# Design review: a helical minibinder against a BrnT family toxin

A tyrosine on a β-strand marks this site on the target, a bacterial BrnT family toxin. It shares the surface with isoleucines, phenylalanines and loops bearing proline and aspartate.

Target sequence: MLEEVNGFDWDEGNSAKCWNRVSKEEIEYLFQQPDILIAPDIQHSENEDRYLAIGISSREKYIFVAFTFRNKQDQILIRPISARYMRDKEVQRYGQRFPKT

Starting 69-residue binder: HSQRFRMIQNMFNGFPKAAKDGGDSELFVKMAYKMLGFVRNAMKGFSEEEKRITERRIKELEEIAKKLQ

Co-folded model of the target and the binder:
Amino acid sequence: MLEEVNGFDWDEGNSAKCWNRVSKEEIEYLFQQPDILIAPDIQHSENEDRYLAIGISSREKYIFVAFTFRNKQDQILIRPISARYMRDKEVQRYGQRFPKT
Amino acid sequence: HSQRFRMIQNMFNGFPKAAKDGGDSELFVKMAYKMLGFVRNAMKGFSEEEKRITERRIKELEEIAKKLQ
Repeated sequence: MLEEVNGFDWDEGNSAKCWNRVSKEEIEYLFQQPDILIAPDIQHSENEDRYLAIGISSREKYIFVAFTFRNKQDQILIRPISARYMRDKEVQRYGQRFPKT
Repeated sequence: HSQRFRMIQNMFNGFPKAAKDGGDSELFVKMAYKMLGFVRNAMKGFSEEEKRITERRIKELEEIAKKLQ
């Protein structure tokens, strides 16, 4: 019985929207990476506290995932809201914040 | 041990470090408390060792957030 996995909240309201651009596997892989960066999503903080997760995907491309936390029955889950591949300019801007080897 | 434990440690490691130098400290405090709420629930199934490690990370972040309030 692995609770592991998730803590992810996927349903029909968010899954197709995210997976049409970045696969479920890539999104979940990002949260397993030690060099993930997390930042507040200032544009959307008024309605729902949102965070941005940034890092490398299982396909060796940097991705950008907006997410929030959801409470369900004594569990808190990560709920991705949108996902996309990062442009090179964004990768360069955030590259110095990633851990070095 | 568990994937959830590793995910939580990764989230602590990736948490922003620039908030205390000014900028938007209210936003960092709000973000920190939301993440701490997530972590406290997610750790309920952790082993005793995993709980000890995670609680230490929690307290470090709580101290930063309290000083910015």

The starting binder met the target with two helices. On helix 1, Met7 lay against target Phe31, Met11 touched target Ile38 and Phe69, and Arg4, Asn10 and Gly14 hydrogen-bonded to the target backbone. On helix 2, Leu27 and Met31 covered the area around target Pro40 and Tyr51, Lys30 and Lys34 paired with target Asp49, and Phe38 met target Phe69, Ile76 and Ile78.

All structures and binding outcomes here were computed, and none has been measured. Each mutant was made from, and compared with, the best design up to that point, called the baseline.

## 1. p.Phe15His + p.Lys30Gln

With p.Phe15His + p.Lys30Gln applied, predicted binding went down. Binder Phe15 had grazed target Ile38, and Lys30 had formed a salt bridge with target Asp49. The mutant could not be placed reliably, so the cost may have come from the lost charge, the more polar ring or both.

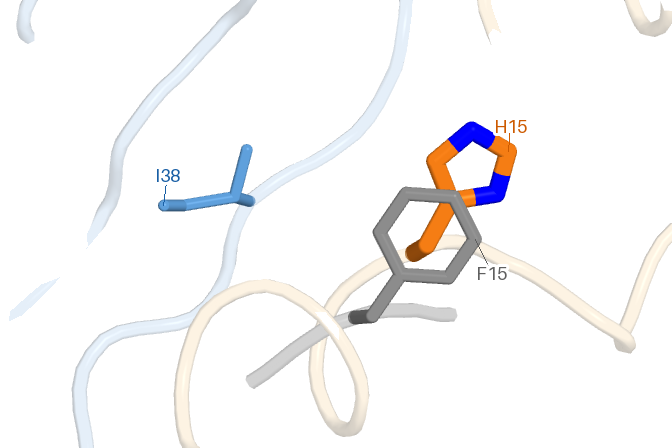
Close-up of p.Phe15His, with the old side chain in gray, the new one in orange and target Ile38 in blue. Throughout, dashed lines are the polar contacts of just the one model drawn; only those that persist from model to model count as bonds in the text.

## 2. p.Arg4His + p.Leu27Met

For this binder, p.Arg4His + p.Leu27Met was predicted to be binding-neutral. Binder position 4 moved its hydrogen bond from the backbone of target Glu3 to that of Gly7, while position 27 exchanged target Pro40 and Ile42 for Ser45. The trade appeared roughly even, and neither substitution was kept.

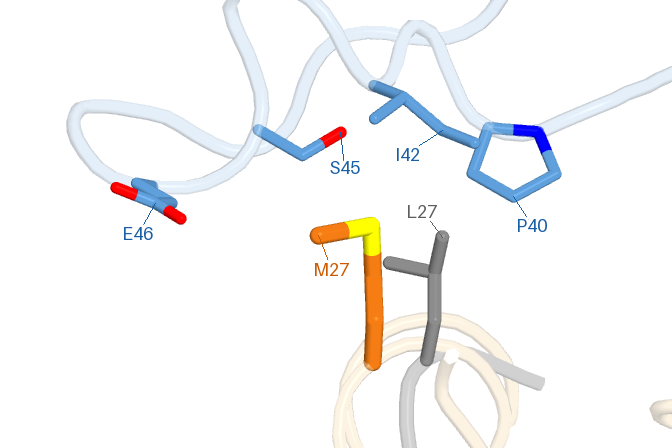
Binder p.Leu27Met beside target Pro40, Ile42, Ser45 and Glu46.

## 3. p.Pro16Val + p.Leu27Ala

The pair p.Pro16Val + p.Leu27Ala was strongly favorable for predicted binding and gave the new baseline. Binder Pro16 had skimmed target Ile38, whereas Val16 made no consistent contact. Ala27 gave up leucine's packing against target Pro40 and Ile42, only brushing Ile42 and Ser45. The binder shifted, moving its Met7 from target Phe31 to Phe69 and giving its Asn10 a hydrogen bond to the backbone of target Ile36.

Proline lacks the amide hydrogen that helices use, so its removal may have regularized helix 1, while the smaller alanine may have let helix 2 settle differently. Neither substitution was tested alone.

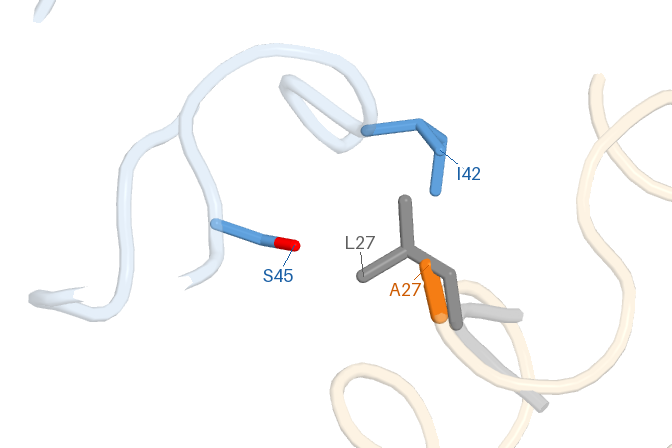
Binder p.Leu27Ala near target Ile42 and Ser45, with the old binder laid onto the new pose.

## 4. p.Phe15Lys

Between the baseline and the p.Phe15Lys mutant, the better predicted binder was the baseline, by far. In the shifted pose, binder Phe15 rested on target Pro40 and Tyr51; with lysine, no dependable complex emerged. Those two rings probably suited an aromatic partner much better than a charge that needs water around it.

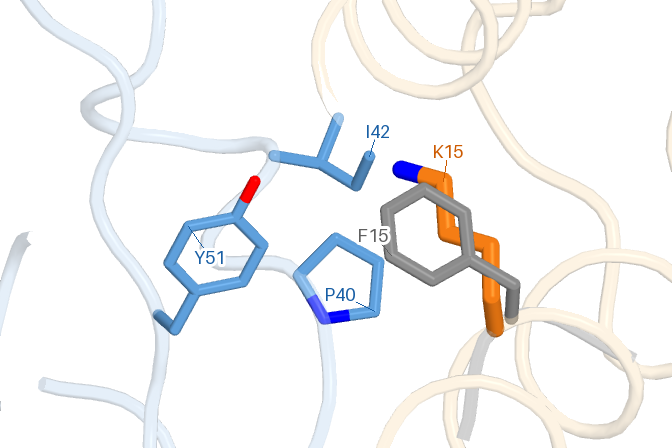
Binder p.Phe15Lys, overlaid on the earlier pose, with target Pro40, Ile42 and Tyr51.

## 5. p.Phe28Asn + p.Phe38Thr

When p.Phe28Asn + p.Phe38Thr was introduced, computed binding fell sharply. Binder Phe28 had leaned on target Ile42, but Asn28 scarcely reached target Pro40. Thr38 still met target Phe69 and Ile76. The pose moved, and binder Asn10 traded its bonds to the backbone of target Pro34 and Ile36 for one to Gln32. Stripping hydrophobic surface from helix 2 was the likely cost, though the share of each substitution was unknown.

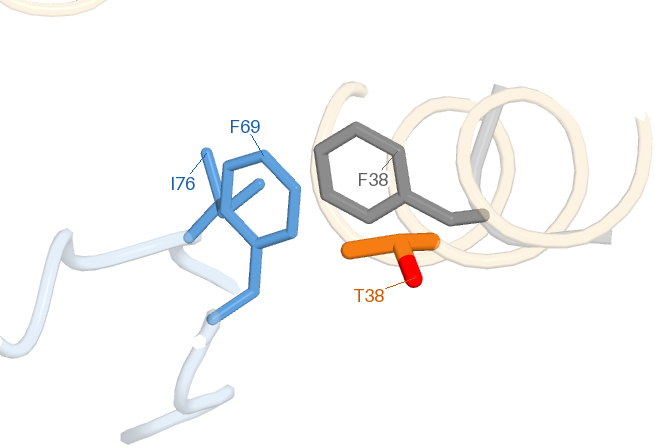
Binder p.Phe38Thr against target Phe69 and Ile76.

## 6. p.Phe38Leu

The substitution p.Phe38Leu helped predicted binding and was carried forward. Binder Leu38 touched target Phe69 and Ile76 just as phenylalanine had, while binder Met7 gained target Phe31 and Phe67. A smaller side chain that remained hydrophobic may have allowed the neighboring helix to fit more closely.

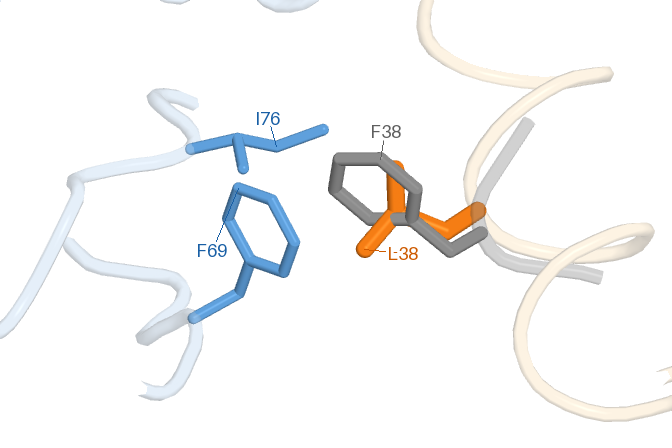
Binder p.Phe38Leu against target Phe69 and Ile76.

## 7. p.Gly14Trp + p.Asn41Ile

The pair p.Gly14Trp + p.Asn41Ile was highly unfavorable for modelled binding. Binder Gly14 had lightly touched target Ile38, Ala39 and Pro40. Trp14 reached target Phe31, Ile36, Ile38, Phe69 and Ile78, but in a different pose, where binder position 41 grazed target Asn71 instead of Ile76. The indole probably could not fit the earlier arrangement, although Ile41 may also have contributed. New contacts did not guarantee a better interface.

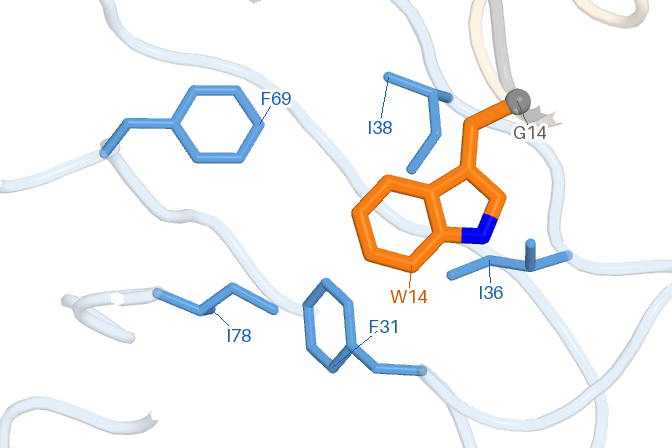
Binder p.Gly14Trp among target Phe31, Ile36, Ile38, Phe69 and Ile78, with the old binder laid onto the new pose.

## 8. p.Asn10Ser + p.Lys34Arg

Of the baseline and the p.Asn10Ser + p.Lys34Arg mutant, the better predicted binder was the mutant, which became the baseline. Binder Asn10 had hydrogen-bonded to the backbone of target Pro34 and Ile36; Ser10 bonded to that of Ile36 and Ile38 and nestled against both residues. Binder Arg34 preserved the salt bridge to target Asp49. The short hydroxyl side chain plausibly matched this backbone better, but the gain could be credited only to the pair.

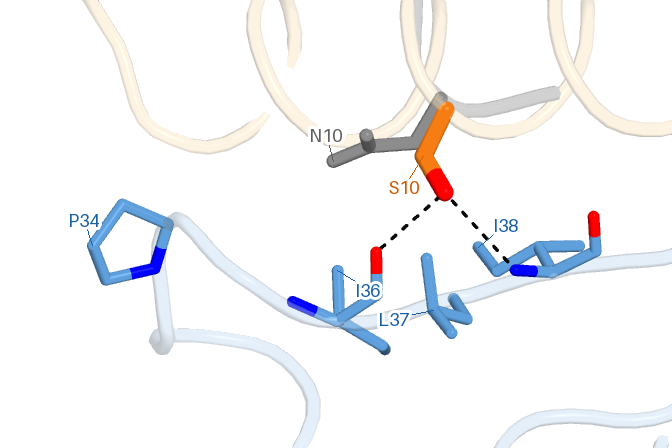
Binder p.Asn10Ser alongside target Pro34, Ile36, Leu37 and Ile38.

## 9. p.Ser10Trp

With p.Ser10Trp applied, predicted binding dropped steeply. Tryptophan lay against target Pro34 and Ile36 but lost serine's hydrogen bonds to the target backbone. Binder Arg6 also left target Pro34, and binder Lys17 lost its bond to target Gln96. The position seemed to need a compact polar group, for which bulk was a poor replacement.

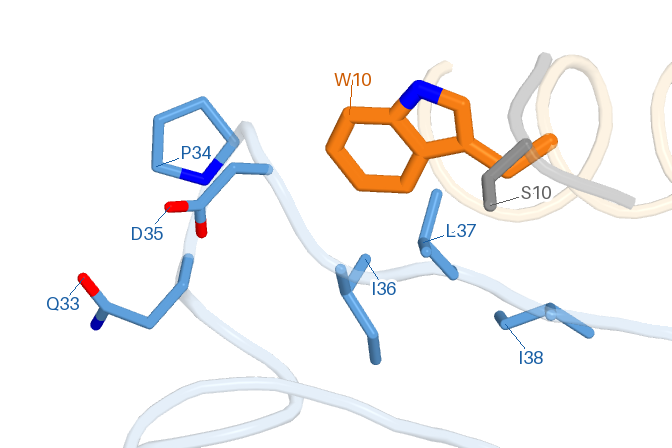
Binder p.Ser10Trp beside the target segment from Gln33 to Ile38.

## 10. p.Arg34Asn

For this binder, p.Arg34Asn was computed to be neutral, and it was not adopted. Binder Asn34 stayed against target Asp49, with a hydrogen bond replacing the salt bridge. This suggested that a neutral polar partner could serve the aspartate about as well as a positive charge.

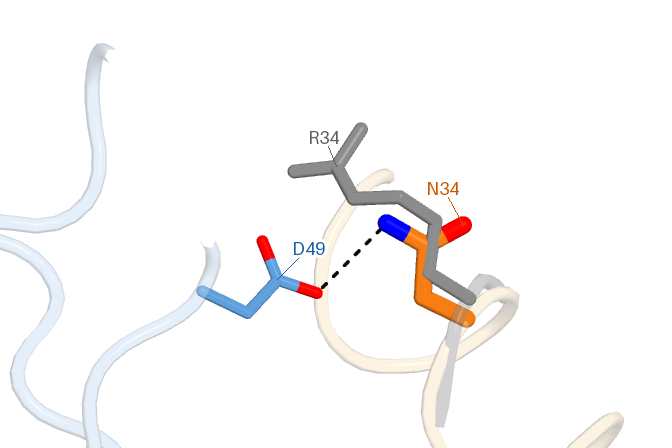
Binder p.Arg34Asn facing target Asp49.

## 11. p.Met31Glu

The substitution p.Met31Glu was severely unfavorable for predicted binding. From helix 2, Met31 had sat among target Pro40, Ile42, Asp49 and Tyr51, whereas the mutant found no trustworthy placement. Glutamate there would probably have partly buried a negative charge next to the target's own carboxylate.

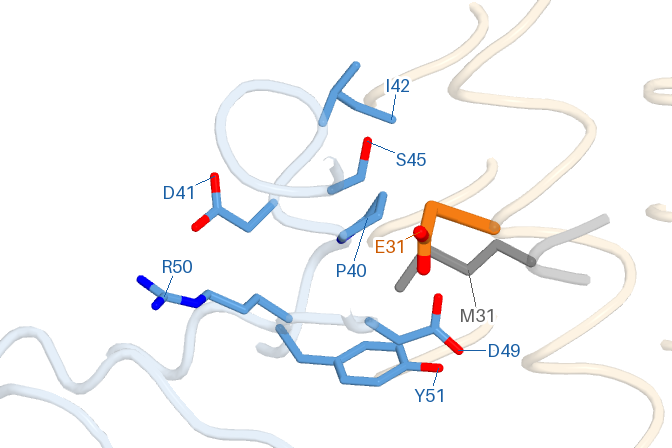
Binder p.Met31Glu amid target residues including Pro40, Ile42, Asp49 and Tyr51.

## 12. p.Gln3His + p.Ala18Tyr

Between the baseline and the p.Gln3His + p.Ala18Tyr mutant, neither was clearly the better predicted binder, so the baseline stood. On helix 1, His3 kept its contact with target Gln32 and added a bond to that residue's backbone. Tyr18 extended alanine's contact with target Pro40 to Ile42. The contacts did not explain why these additions brought no gain.

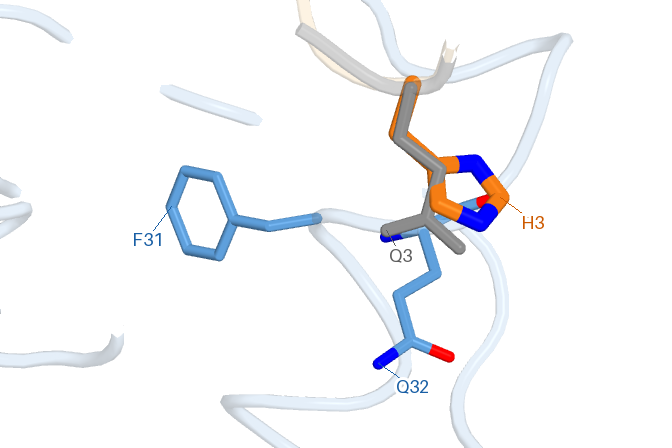
Binder p.Gln3His near target Phe31 and Gln32.

## 13. p.Met11Glu + p.Phe28Arg

Once p.Met11Glu + p.Phe28Arg was applied, expected binding went far down. Binder Met11 had contacted target Ile38, Tyr51 and Phe69, and binder Phe28 had covered target Ile42. No reliable pose was obtained for the mutant. Both substitutions presented a charge to largely nonpolar surface, and either could have caused the loss.

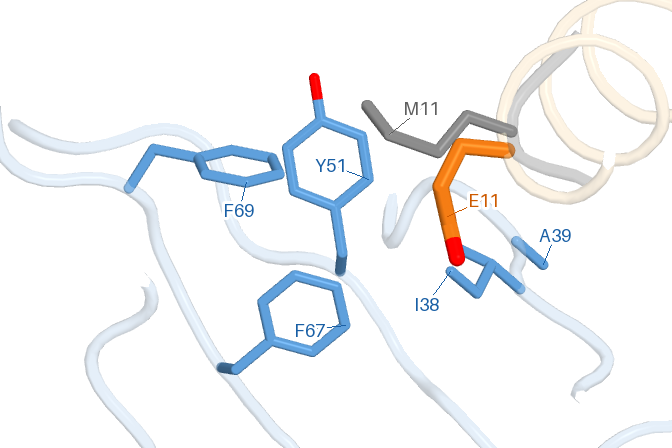
Binder p.Met11Glu, overlaid on the earlier pose, with target Ile38, Ala39, Tyr51, Phe67 and Phe69.

## 14. p.Lys17Tyr + p.Arg34Ala

The pair p.Lys17Tyr + p.Arg34Ala hindered predicted binding. Binder Tyr17 retained a hydrogen bond to the backbone of target Gln96, but Ala34 lost the salt bridge and hardly reached target Asp49. Since asparagine had been tolerated at position 34, the loss of any polar partner there was the likelier cause, although an effect of Tyr17 was not excluded.

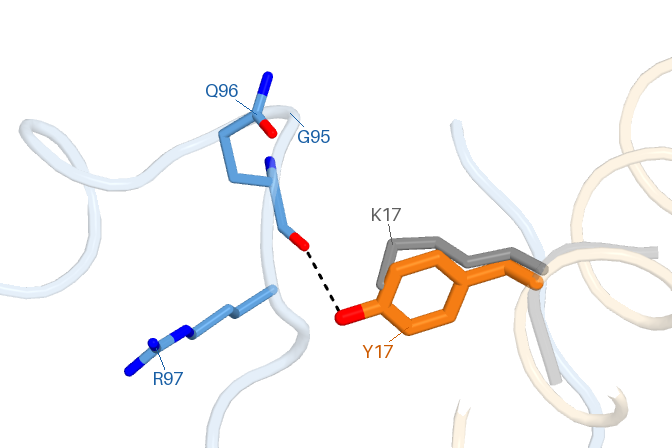
Binder p.Lys17Tyr beside target Gly95, Gln96 and Arg97.

## 15. p.Arg4Gln + p.Gly14Ala

The combination p.Arg4Gln + p.Gly14Ala was very unfavorable for computed binding. The mutant could not be positioned with confidence. In the baseline, binder Arg4 had no persistent contact, while Gly14 lay close to target Ile38, Ala39 and Pro40. Even a methyl group may have been too much for that gap, though Ala14 was not tested separately.

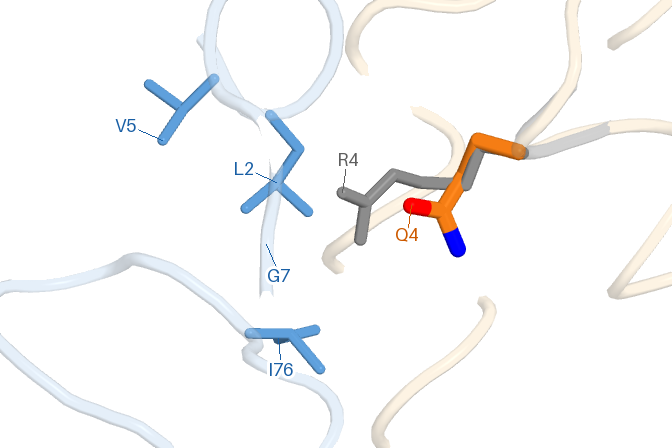
Binder p.Arg4Gln, overlaid on the earlier pose, with target Leu2, Val5, Gly7 and Ile76.

## 16. p.Gly45Lys

Of the baseline and the p.Gly45Lys mutant, neither was predicted to bind appreciably better. Position 45 lay in a binder loop and made no lasting target contact with either residue, which probably explained the tolerance. Glycine was retained.

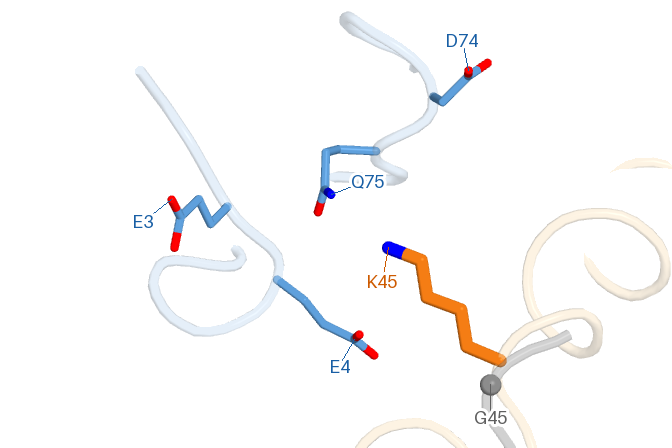
Binder p.Gly45Lys with target Glu3, Glu4, Asp74 and Gln75.

## 17. p.Met31Leu + p.Leu38Phe

With p.Met31Leu + p.Leu38Phe in place, predicted binding fell a long way. Binder Leu31 kept methionine's partners and added target Ser45, and Phe38 still met target Phe69 and Ile76, but binder Met7 lost target Ile78. These small changes hardly explained the size of the drop. Restoring Phe38 undid the favorable substitution of mutant 6, and branched leucine may also have fitted less well at position 31 than flexible methionine.

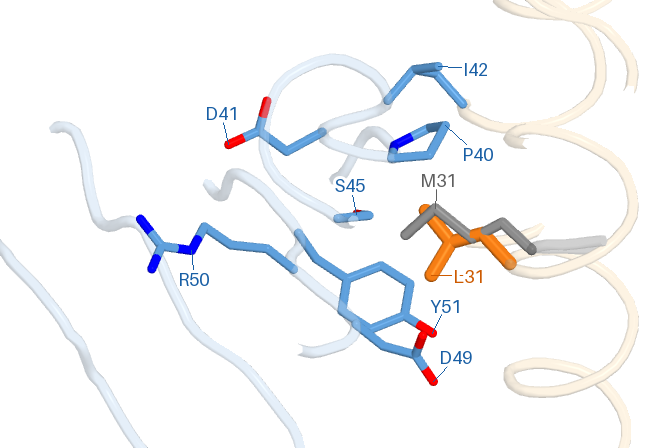
Binder p.Met31Leu amid target residues including Pro40, Ile42, Ser45, Asp49 and Tyr51.

## 18. p.Arg4Tyr + p.Leu38Val

For this binder, p.Arg4Tyr + p.Leu38Val made little difference to modelled binding and was not kept. Unlike the unengaged arginine, binder Tyr4 bonded to the backbone of target Ile76 and touched Ile78. Binder Val38 maintained contact with target Phe69 and Ile76. Valine may have been an adequate replacement, or the tyrosine may have offset a loss.

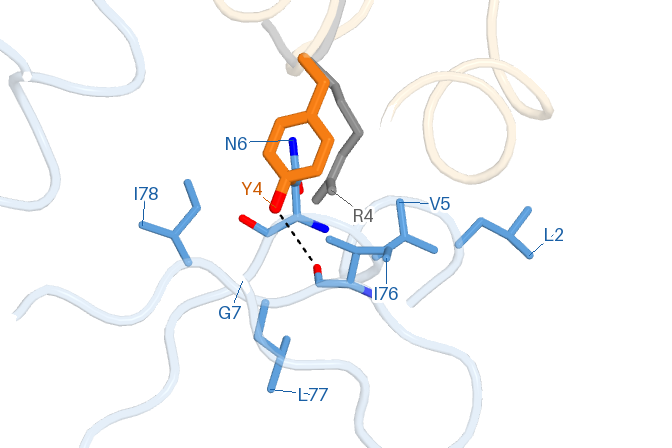
Binder p.Arg4Tyr near target residues including Val5, Gly7, Ile76 and Ile78.

## 19. p.Gly14Phe + p.Asn41Val

The pair p.Gly14Phe + p.Asn41Val was strongly unfavorable for predicted binding. Binder Gly14 had skirted target Ile38 to Pro40, and Asn41 had rested on target Ile76; the mutant gave no convincing complex. Crowding at position 14 would fit mutants 7 and 15 as well, although every replacement of this glycine came with a second substitution.

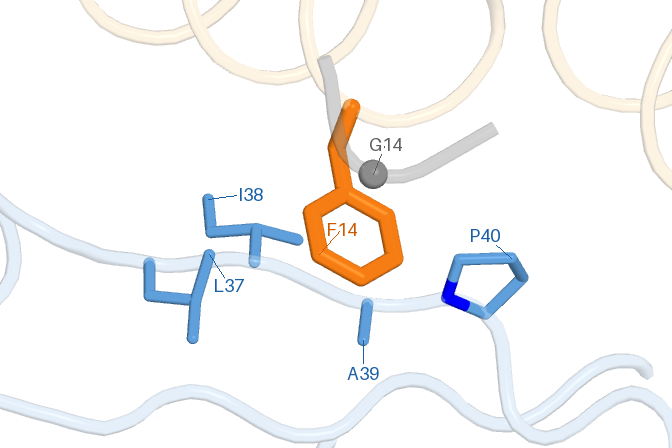
Binder p.Gly14Phe beside target Leu37, Ile38, Ala39 and Pro40.

## The best design and what the target favored

The best design was mutant 8, carrying p.Asn10Ser + p.Pro16Val + p.Leu27Ala + p.Lys34Arg + p.Phe38Leu. Its predicted binding ranked far above that of the start, and its interface was modelled with confidence.

Final sequence: HSQRFRMIQSMFNGFVKAAKDGGDSEAFVKMAYRMLGLVRNAMKGFSEEEKRITERRIKELEEIAKKLQ

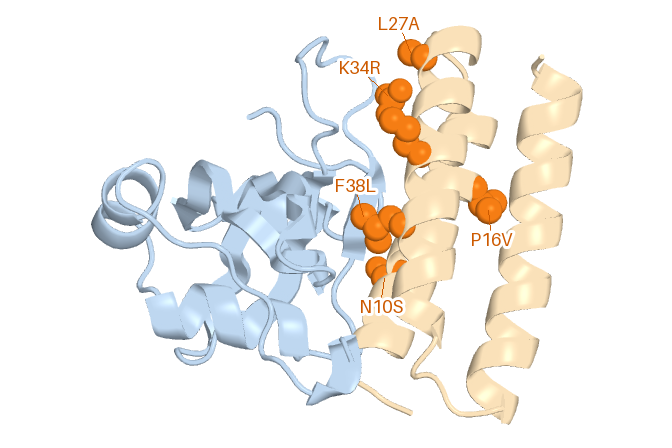
The whole final complex, with the target in pale blue, the binder in pale orange and the side chains that differ from the start as orange spheres.

The predictions favored a hydrophobic binder face around target Tyr51, with Met11 toward target Ile38 and Phe69, Phe15 and Met31 on target Pro40 and Tyr51, and Phe28 on target Ile42. The evidence was clearest at binder positions 15 and 31, where a charge alone was very costly. Against target Phe69 and Ile76, they preferred leucine to phenylalanine at binder position 38, with valine a possible alternative. They also favored binder Val16 and Ala27 together over proline and leucine.

For polar contacts, the predictions favored a small hydrogen-bonding residue such as serine at binder position 10, facing the backbone of target Ile36 and Ile38, and a charged or neutral donor at position 34 for target Asp49. Binder positions 3, 18 and 45 tolerated the changes tried. The predictions argued against charges on the hydrophobic face, bulk at position 10 and, on the evidence of paired substitutions, anything larger than glycine at position 14.